Changing an antibody Fv against a Bacillus PASTA domain protein

The target is a PASTA domain-containing protein from the Bacillus cereus group: QVPKATEQTLKSDRVFLVGDKPTMPNIQGWALRDVMNLAKTLQLNLKPSGTGYVTEQSVAEGTLLQPGTELGVTLVPPLEPQQEAEKP

The starting Fv, with VH and VL each numbered sequentially, is: VH: EVQLVESGGGLVQPGGSLRLSCAASGFTINDYRIHWVRQAPGQGLEWVAYINPSISFKSYADSVKGRFTISADTSKNTAYLQMNSLRAEDTAVYYCARDLGPVRVPYSYVAFEYWGQGTLVTVSS VL: DIQMTQSPSSLSASVGDRVTITCRASQSIDNYLAWYQQKPGKAPKLLIYSASKLQSGVPSRFSGSRSGTDFTLTISSLQPEDFATYYCQQDNLAFNTFTFGQGTKVEIK

The predicted pose of the binder on its target:
């Protein structure tokens, strides 16, 4: 489920290590800004497509990360709040 | 002309394995999401998995997670569904489908515009 | 997972009748809902995408609408060729899963 932007708990501070190396978190629902911060911190080559919040990631959760790793992400617009009925 | 052709179905015993193929023509598989959908005899449609080949992203229904693996070979323009640890409840016609796409267009719709003819998998002793 | 609850499970109607099929999502899916028609022995056919957009080549007697998490497929005047089973599907990529409703069988009497 994609969190709302104003209520999102940021996960960018929580990267699990195996030994002294970080592993890829599940970044579904992260805003692009948070993914950029992760990529900057871990020296990843970020390749975003779309706008909004992450729905697809090219590096699977749990994968050991190396500097220079390419990280592709697909972003989609945020979910609407409760939609009022309206017909064209 | 866009076409999807499934193959690889057949009769298999419980616990066995099969690999289904979805050969695509009329478009480049790397540009679209490819889905598998199954339908048990007399039952409704169940989405199984999809792949976005351009970034190798895969997603699975909970009912098959851990047992099925979706993949794509862009050089053969073909998607695959590797089915392991098969159970009787996996008996179904398996369809592959392509969404409206393409994956590079922001806000593209992902409803399933093209479907193959289906291939039957029977899991029985 | 997003649950799609479709009703009714089946219905019988006469040629010319207005037929309404409903689908409820267990949570907001925005307008990302598709409707499919399936005839026996055939693959499904896309009718409606984005809740209300008619797919090319689909007759104008088919329409879709949304009210919150409730979605409706309407056939304004049922024709003999509309005997089929109809499925809704949530297709909001934000969830990266694509859940179908259980289907509605439309029988023409």

All structures and binding changes here are computed predictions, not laboratory measurements.

We first look at VH N52M + VH Y107R, which is predicted to reduce binding greatly. In the starting design, VH N52 in CDR-H2 hydrogen-bonds to target E56, while VH Y107 in CDR-H3 hydrogen-bonds to target T51 and rests on P77. The variant cannot be placed reliably on the target, so its new contacts are unknown. Methionine cannot donate asparagine's hydrogen bond, which is one possible cause. The starting sequence remains the working design.

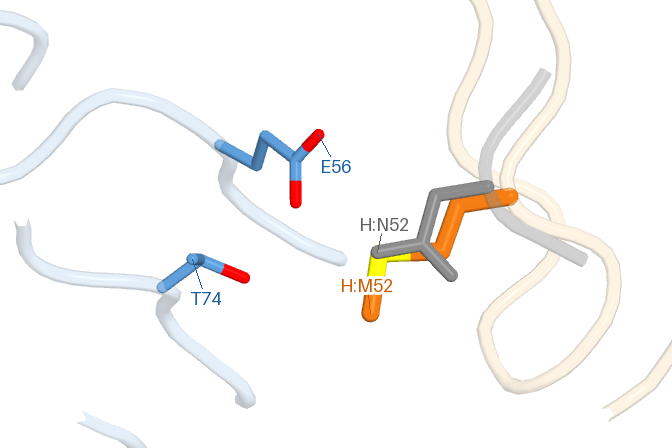
VH N52M is laid onto the earlier pose near target E56 and T74, with the old side chain gray, the new one orange and the target blue. Dashes in these pictures mark polar contacts in a single prediction; a bond that most other predictions lack is treated as absent in the text.

VH R104S + VH Y107M is a predicted gain for binding. Neither residue at VH 104 in CDR-H3 keeps a lasting hold on the target, and VH M107 gives up the tyrosine's contacts and only grazes target V76. However, VH P106 now lies against target G50, and VL D30 hydrogen-bonds to the backbone of target E80. The smaller side chains may let the loop settle more comfortably. Both replacements enter the working design.

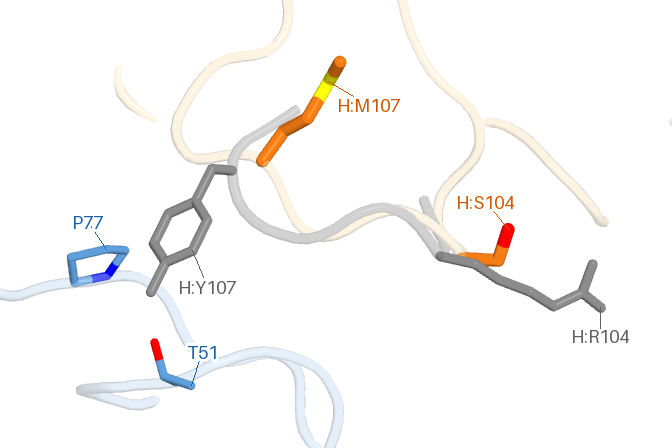
VH R104S + VH Y107M is shown with target T51 and P77.

Binding is next examined for VH R33L + VH N52R, and the computed result is a large loss relative to the working design. VH R33 in CDR-H1 forms a salt bridge with target E56, the same glutamate that VH N52 hydrogen-bonds to. No dependable pose emerges for the variant. Leucine removes the positive charge, and a new arginine at VH 52 apparently cannot stand in for it, perhaps because the charge must be precisely placed.

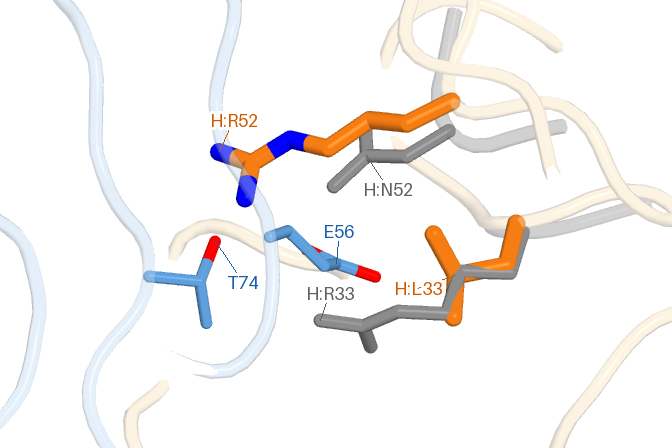
VH R33L + VH N52R is overlaid on the earlier pose beside target E56 and T74.

In this binder, VH I55L + VL N92I boosts predicted binding. At VH 55 in CDR-H2, leucine keeps isoleucine's packing against target E56 and S58 and also reaches G72. In CDR-L3, VL I92 nestles against target L79, which asparagine only brushes. VL Y32 joins it there and VH P106 extends to target S49 and T74, although VL D30 loses its new hydrogen bond. Better nonpolar fit at either site could explain the gain, and both replacements are carried forward.

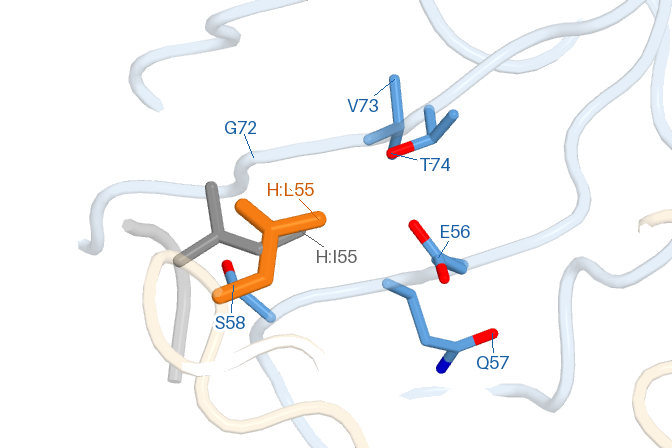
VH I55L is shown among target E56, S58, G72 and their neighbors.

The VL L93I + VL F95R replacements are about neutral for modelled affinity. In CDR-L3, VL I93 lies against target T55 and V76 but lacks the leucine's backbone hydrogen bond to T55, and VL N96 loses its bonds to target Q28 and T55. VL R95 meets target L79 as phenylalanine does, presumably through the hydrocarbon part of its side chain. Packing may offset the lost bonds. The working design is unchanged.

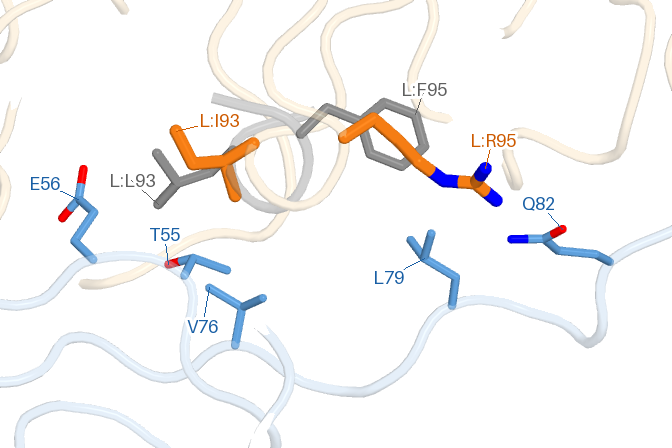
VL L93I + VL F95R is shown with target T55, V76 and L79.

For VL S28E + VL L93Y, the prediction is reduced binding. VL L93 packs against target T55 and bonds to it through the backbone, whereas tyrosine scarcely reaches it. VL 28 in CDR-L1 goes from skimming target E80 and Q82 to skimming L79. The pose shifts, loosening VH L55 from target E56 and VL D30 from target E80. The ring may be too bulky, or the added negative charge may be unwelcome near target E80.

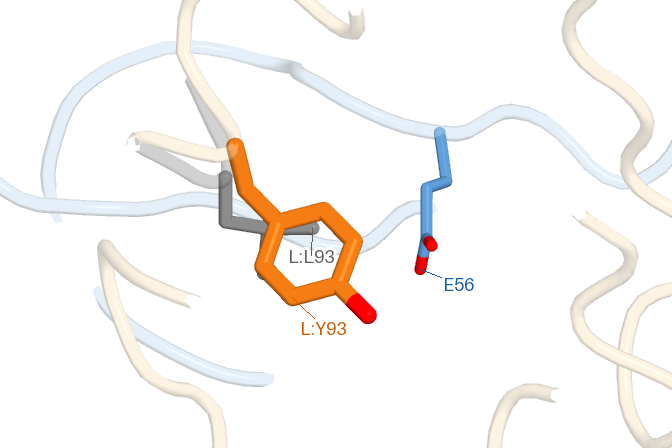
VL L93Y is shown near target E56, with the old binder laid onto the new pose.

VH Y50F + VH L55F is a computed loss for binding. Phenylalanine at VH 50 in CDR-H2 lacks the hydroxyl that bonds to target E56 and retains only a faint contact. VH F55 covers more of the target than leucine does, adding Q57 and V73. The missing hydrogen bond plausibly outweighs that extra packing, though the larger ring could carry a cost of its own.

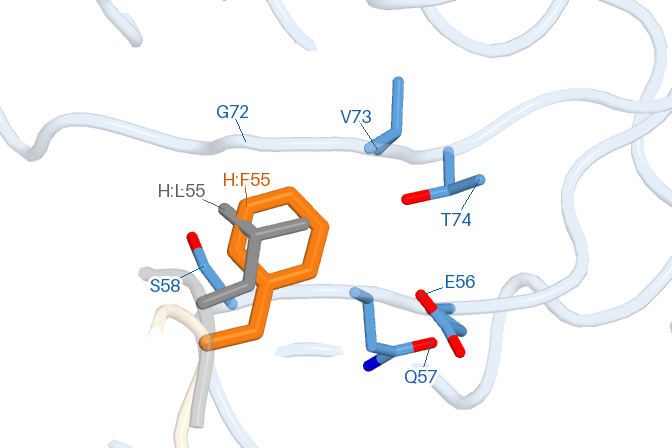
VH L55F is shown with target E56, Q57, S58, G72 and V73.

When binding is modelled for VH L55I + VL D30G, the result is a loss relative to the working design. Returning to isoleucine removes the contact with target G72. VL D30 in CDR-L1 presses against target E80 despite their like charges, and glycine removes most of that contact along with the repulsion. Relieving a charge conflict may not help when packing is lost at both sites.

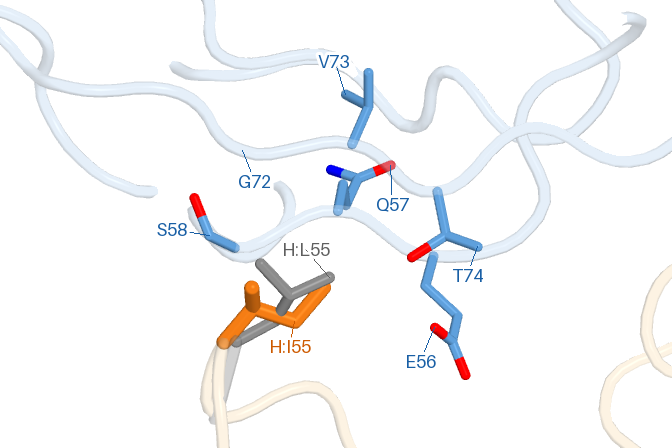
VH L55I is shown beside target E56, S58 and G72.

In this Fv, VH R33Y + VL A94S sharply reduces predicted binding. The working design has the VH R33 salt bridge to target E56 and a backbone hydrogen bond from VL A94 to target Q28, while the variant has no trustworthy placement. Serine could in principle keep a backbone bond, but tyrosine cannot supply a positive charge. As with VH R33L, the lost arginine is the likelier cause, although it is not changed alone.

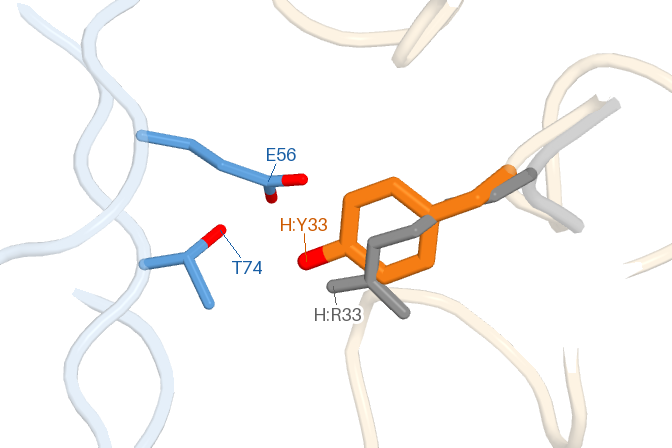
VH R33Y is superimposed on the earlier pose near target E56 and T74.

The VH Y50I + VH S108Q replacements reduce expected affinity. In CDR-H3, VH S108 only brushes target V76 and P77, whereas glutamine packs against V76 and L79 and bonds to the P77 backbone. But VH I50 loses touch with target E56, and VH F57 comes away from target Q57. Again, new contacts elsewhere seem unable to repay the loss of the tyrosine's hydrogen bond.

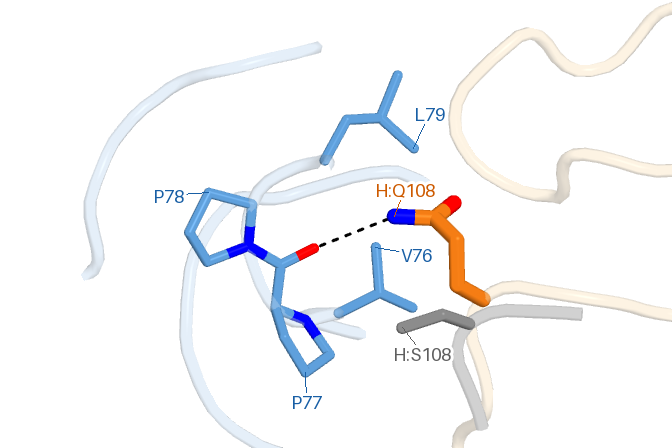
VH S108Q is shown with target V76, P77, P78 and L79.

Next comes VL I92T + VL F95Y, predicted to leave binding about the same. Both new side chains lie against target L79, as the old ones do, so this patch appears to tolerate added hydroxyls. VL D30 gains packing with target L79 and a bond to the E80 backbone, while VH L55 slips off target E56 and VH P106 off target S49 and T74. These changes may cancel, and neither replacement is kept.

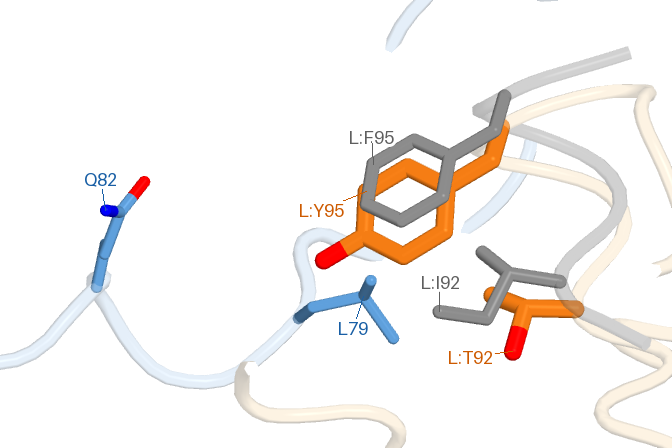
VL I92T + VL F95Y is shown with target L79 and Q82.

VH S108G + VL N96R is a gain for modelled binding. Glycine, like serine, makes only glancing contact with target V76 and P77. In CDR-L3, VL R96 keeps asparagine's hydrogen bonds to target Q28 and the T55 backbone, gives up the bond to the T55 side chain, and packs against both residues. The VL A94 backbone now bonds to target T55 and VH L55 reaches target V73, though VH F57 leaves target Q57. Arginine's length may combine bonding with packing, and glycine may let CDR-H3 adjust. Both join the working design.

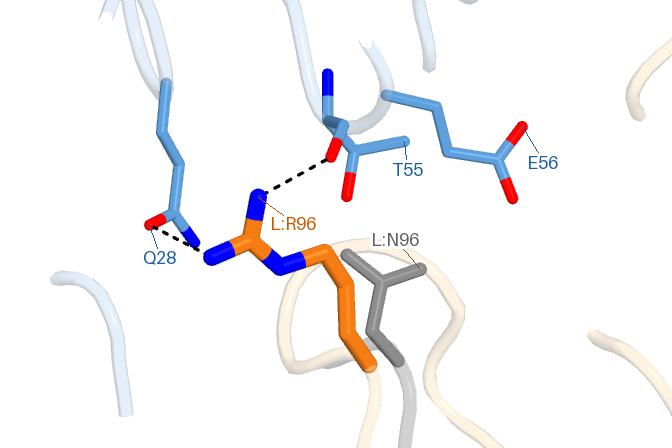
VL N96R is shown with target Q28, T55 and E56.

Binding is examined for VH L55I + VL L93Y, and the prediction falls below the working design. Isoleucine holds target E56 and S58 but misses G72 and V73, perhaps because it branches closer to the backbone. VL Y93 keeps none of the leucine's contacts with target T55 and V76, and VL A94 and VL R96 also loosen their grip on T55. Either replacement could be responsible.

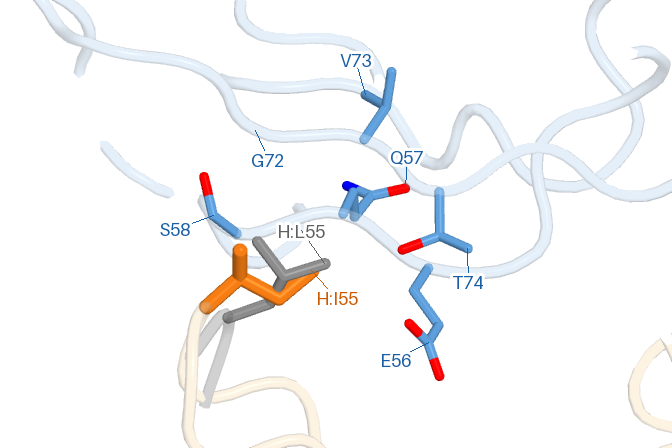
VH L55I is shown against target E56, S58, G72 and V73.

In this binder, VH L55H + VL F95N greatly reduces computed binding. The Fv adopts a different pose. VH H55 leaves the leucine's site to hydrogen-bond with target S49 and rest on T74, while VL N95 trades packing against target L79 for a faint touch of A60 and E61. Making both nonpolar side chains polar probably removes packing that helps orient the antibody.

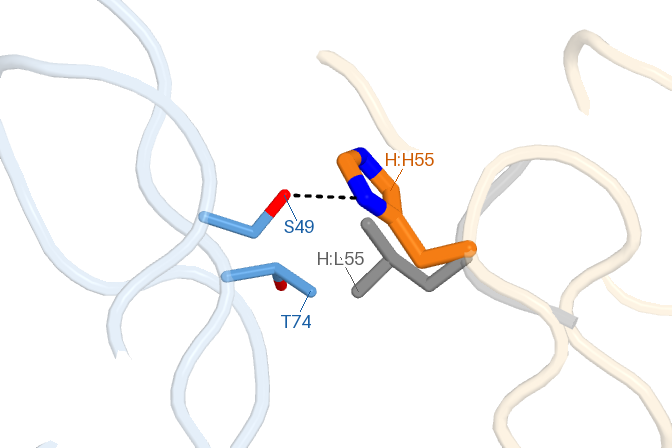
VH L55H is shown with target S49 and T74, the old binder overlaid on the new pose.

The VH Y50M + VL S28L replacements lower predicted affinity. VL L28 exchanges serine's hydrogen bond to target E80 for packing against E80 and Q82 and a backbone bond to Q82. The VL D30 backbone also gains a bond to target E80. However, VH M50 cannot reproduce the tyrosine's bond to target E56, and VL A94 loses its bond to target T55. Gains along the target's tail seem to matter less than these losses on its strand.

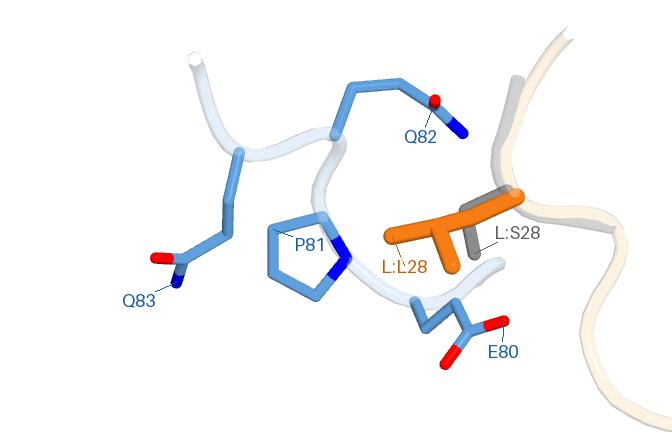
VL S28L is shown beside target E80, P81, Q82 and Q83.

Turning to VH Y50W + VH L55F, the prediction is much weaker binding. Tryptophan still lies against target E56 but makes no hydrogen bond to it, and VH F55 adds packing with target Q57. At target T55, the VL A94 bond and the VL R96 packing disappear. Enlarging both CDR-H2 residues may crowd the site and disturb the neighboring light-chain contacts.

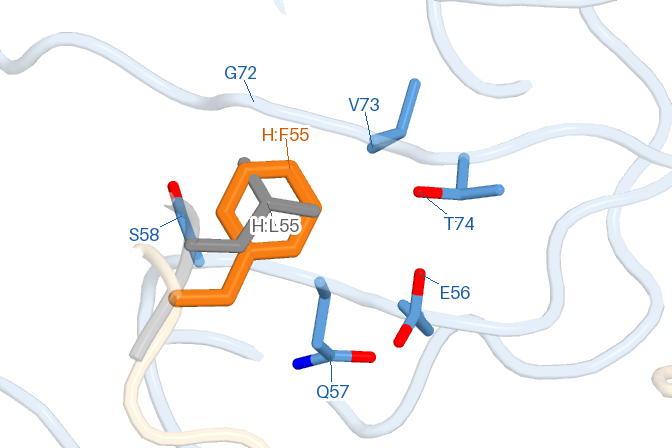
VH L55F is shown among target E56, Q57, S58 and V73.

VH V103E + VL L93S is a predicted loss for binding. VL S93 retains the backbone bond to target T55 but not the leucine's packing against T55 and V76. In CDR-H3, VH V103 grazes target S49 whereas glutamate finds no lasting partner, and VH P106 lifts away from target S49, G50 and T74. Lost packing in either loop could account for the result, and the working design stands.

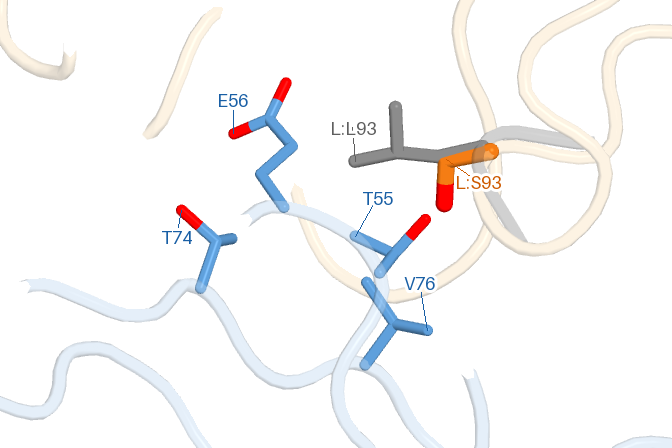
VL L93S is shown with target T55, E56, T74 and V76.

The best design overall carries VH I55L + VH R104S + VH Y107M + VH S108G + VL N92I + VL N96R. Its interface is modelled with confidence, and it is predicted to bind far better than the start: VH: EVQLVESGGGLVQPGGSLRLSCAASGFTINDYRIHWVRQAPGQGLEWVAYINPSLSFKSYADSVKGRFTISADTSKNTAYLQMNSLRAEDTAVYYCARDLGPVSVPMGYVAFEYWGQGTLVTVSS VL: DIQMTQSPSSLSASVGDRVTITCRASQSIDNYLAWYQQKPGKAPKLLIYSASKLQSGVPSRFSGSRSGTDFTLTISSLQPEDFATYYCQQDILAFRTFTFGQGTKVEIK

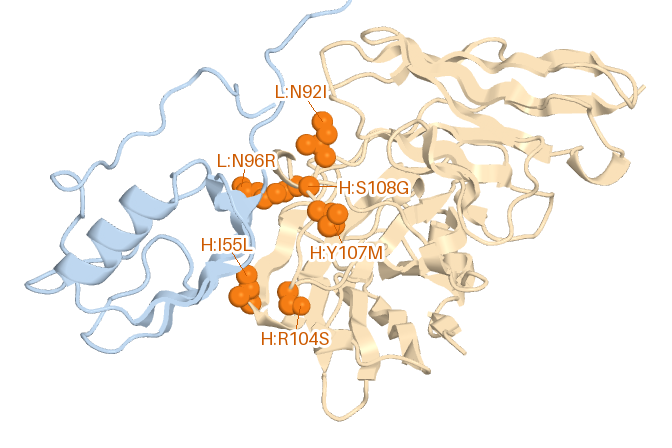
The whole final complex shows the target in pale blue and the binder in pale orange, with side chains that differ from the start as orange spheres.

Because the replacements come in pairs, the preferences of single positions are inferences. Above all, the predictions favor surrounding target E56 with a positive charge at VH R33 and hydrogen-bond donors at VH Y50 and VH N52. Every variant that disturbs this group fares worse, even when it gains contacts elsewhere. Beside it, they favor compact nonpolar packing, with leucine at VH 55 reaching target G72 and V73, and VH P106 lying against target S49, G50 and T74 in a CDR-H3 trimmed of some bulk.

On the light chain, the predictions favor leucine or isoleucine at VL 93 for target T55 and V76, and a long donor such as arginine at VL 96 for target Q28 and T55. VL 92 and VL 95 tolerate more variety, provided they still pack against target L79. The changes to avoid, by these predictions, are any loss of the partners of target E56, tyrosine or serine at VL 93, histidine at VH 55 together with asparagine at VL 95, and larger rings at both VH 50 and VH 55.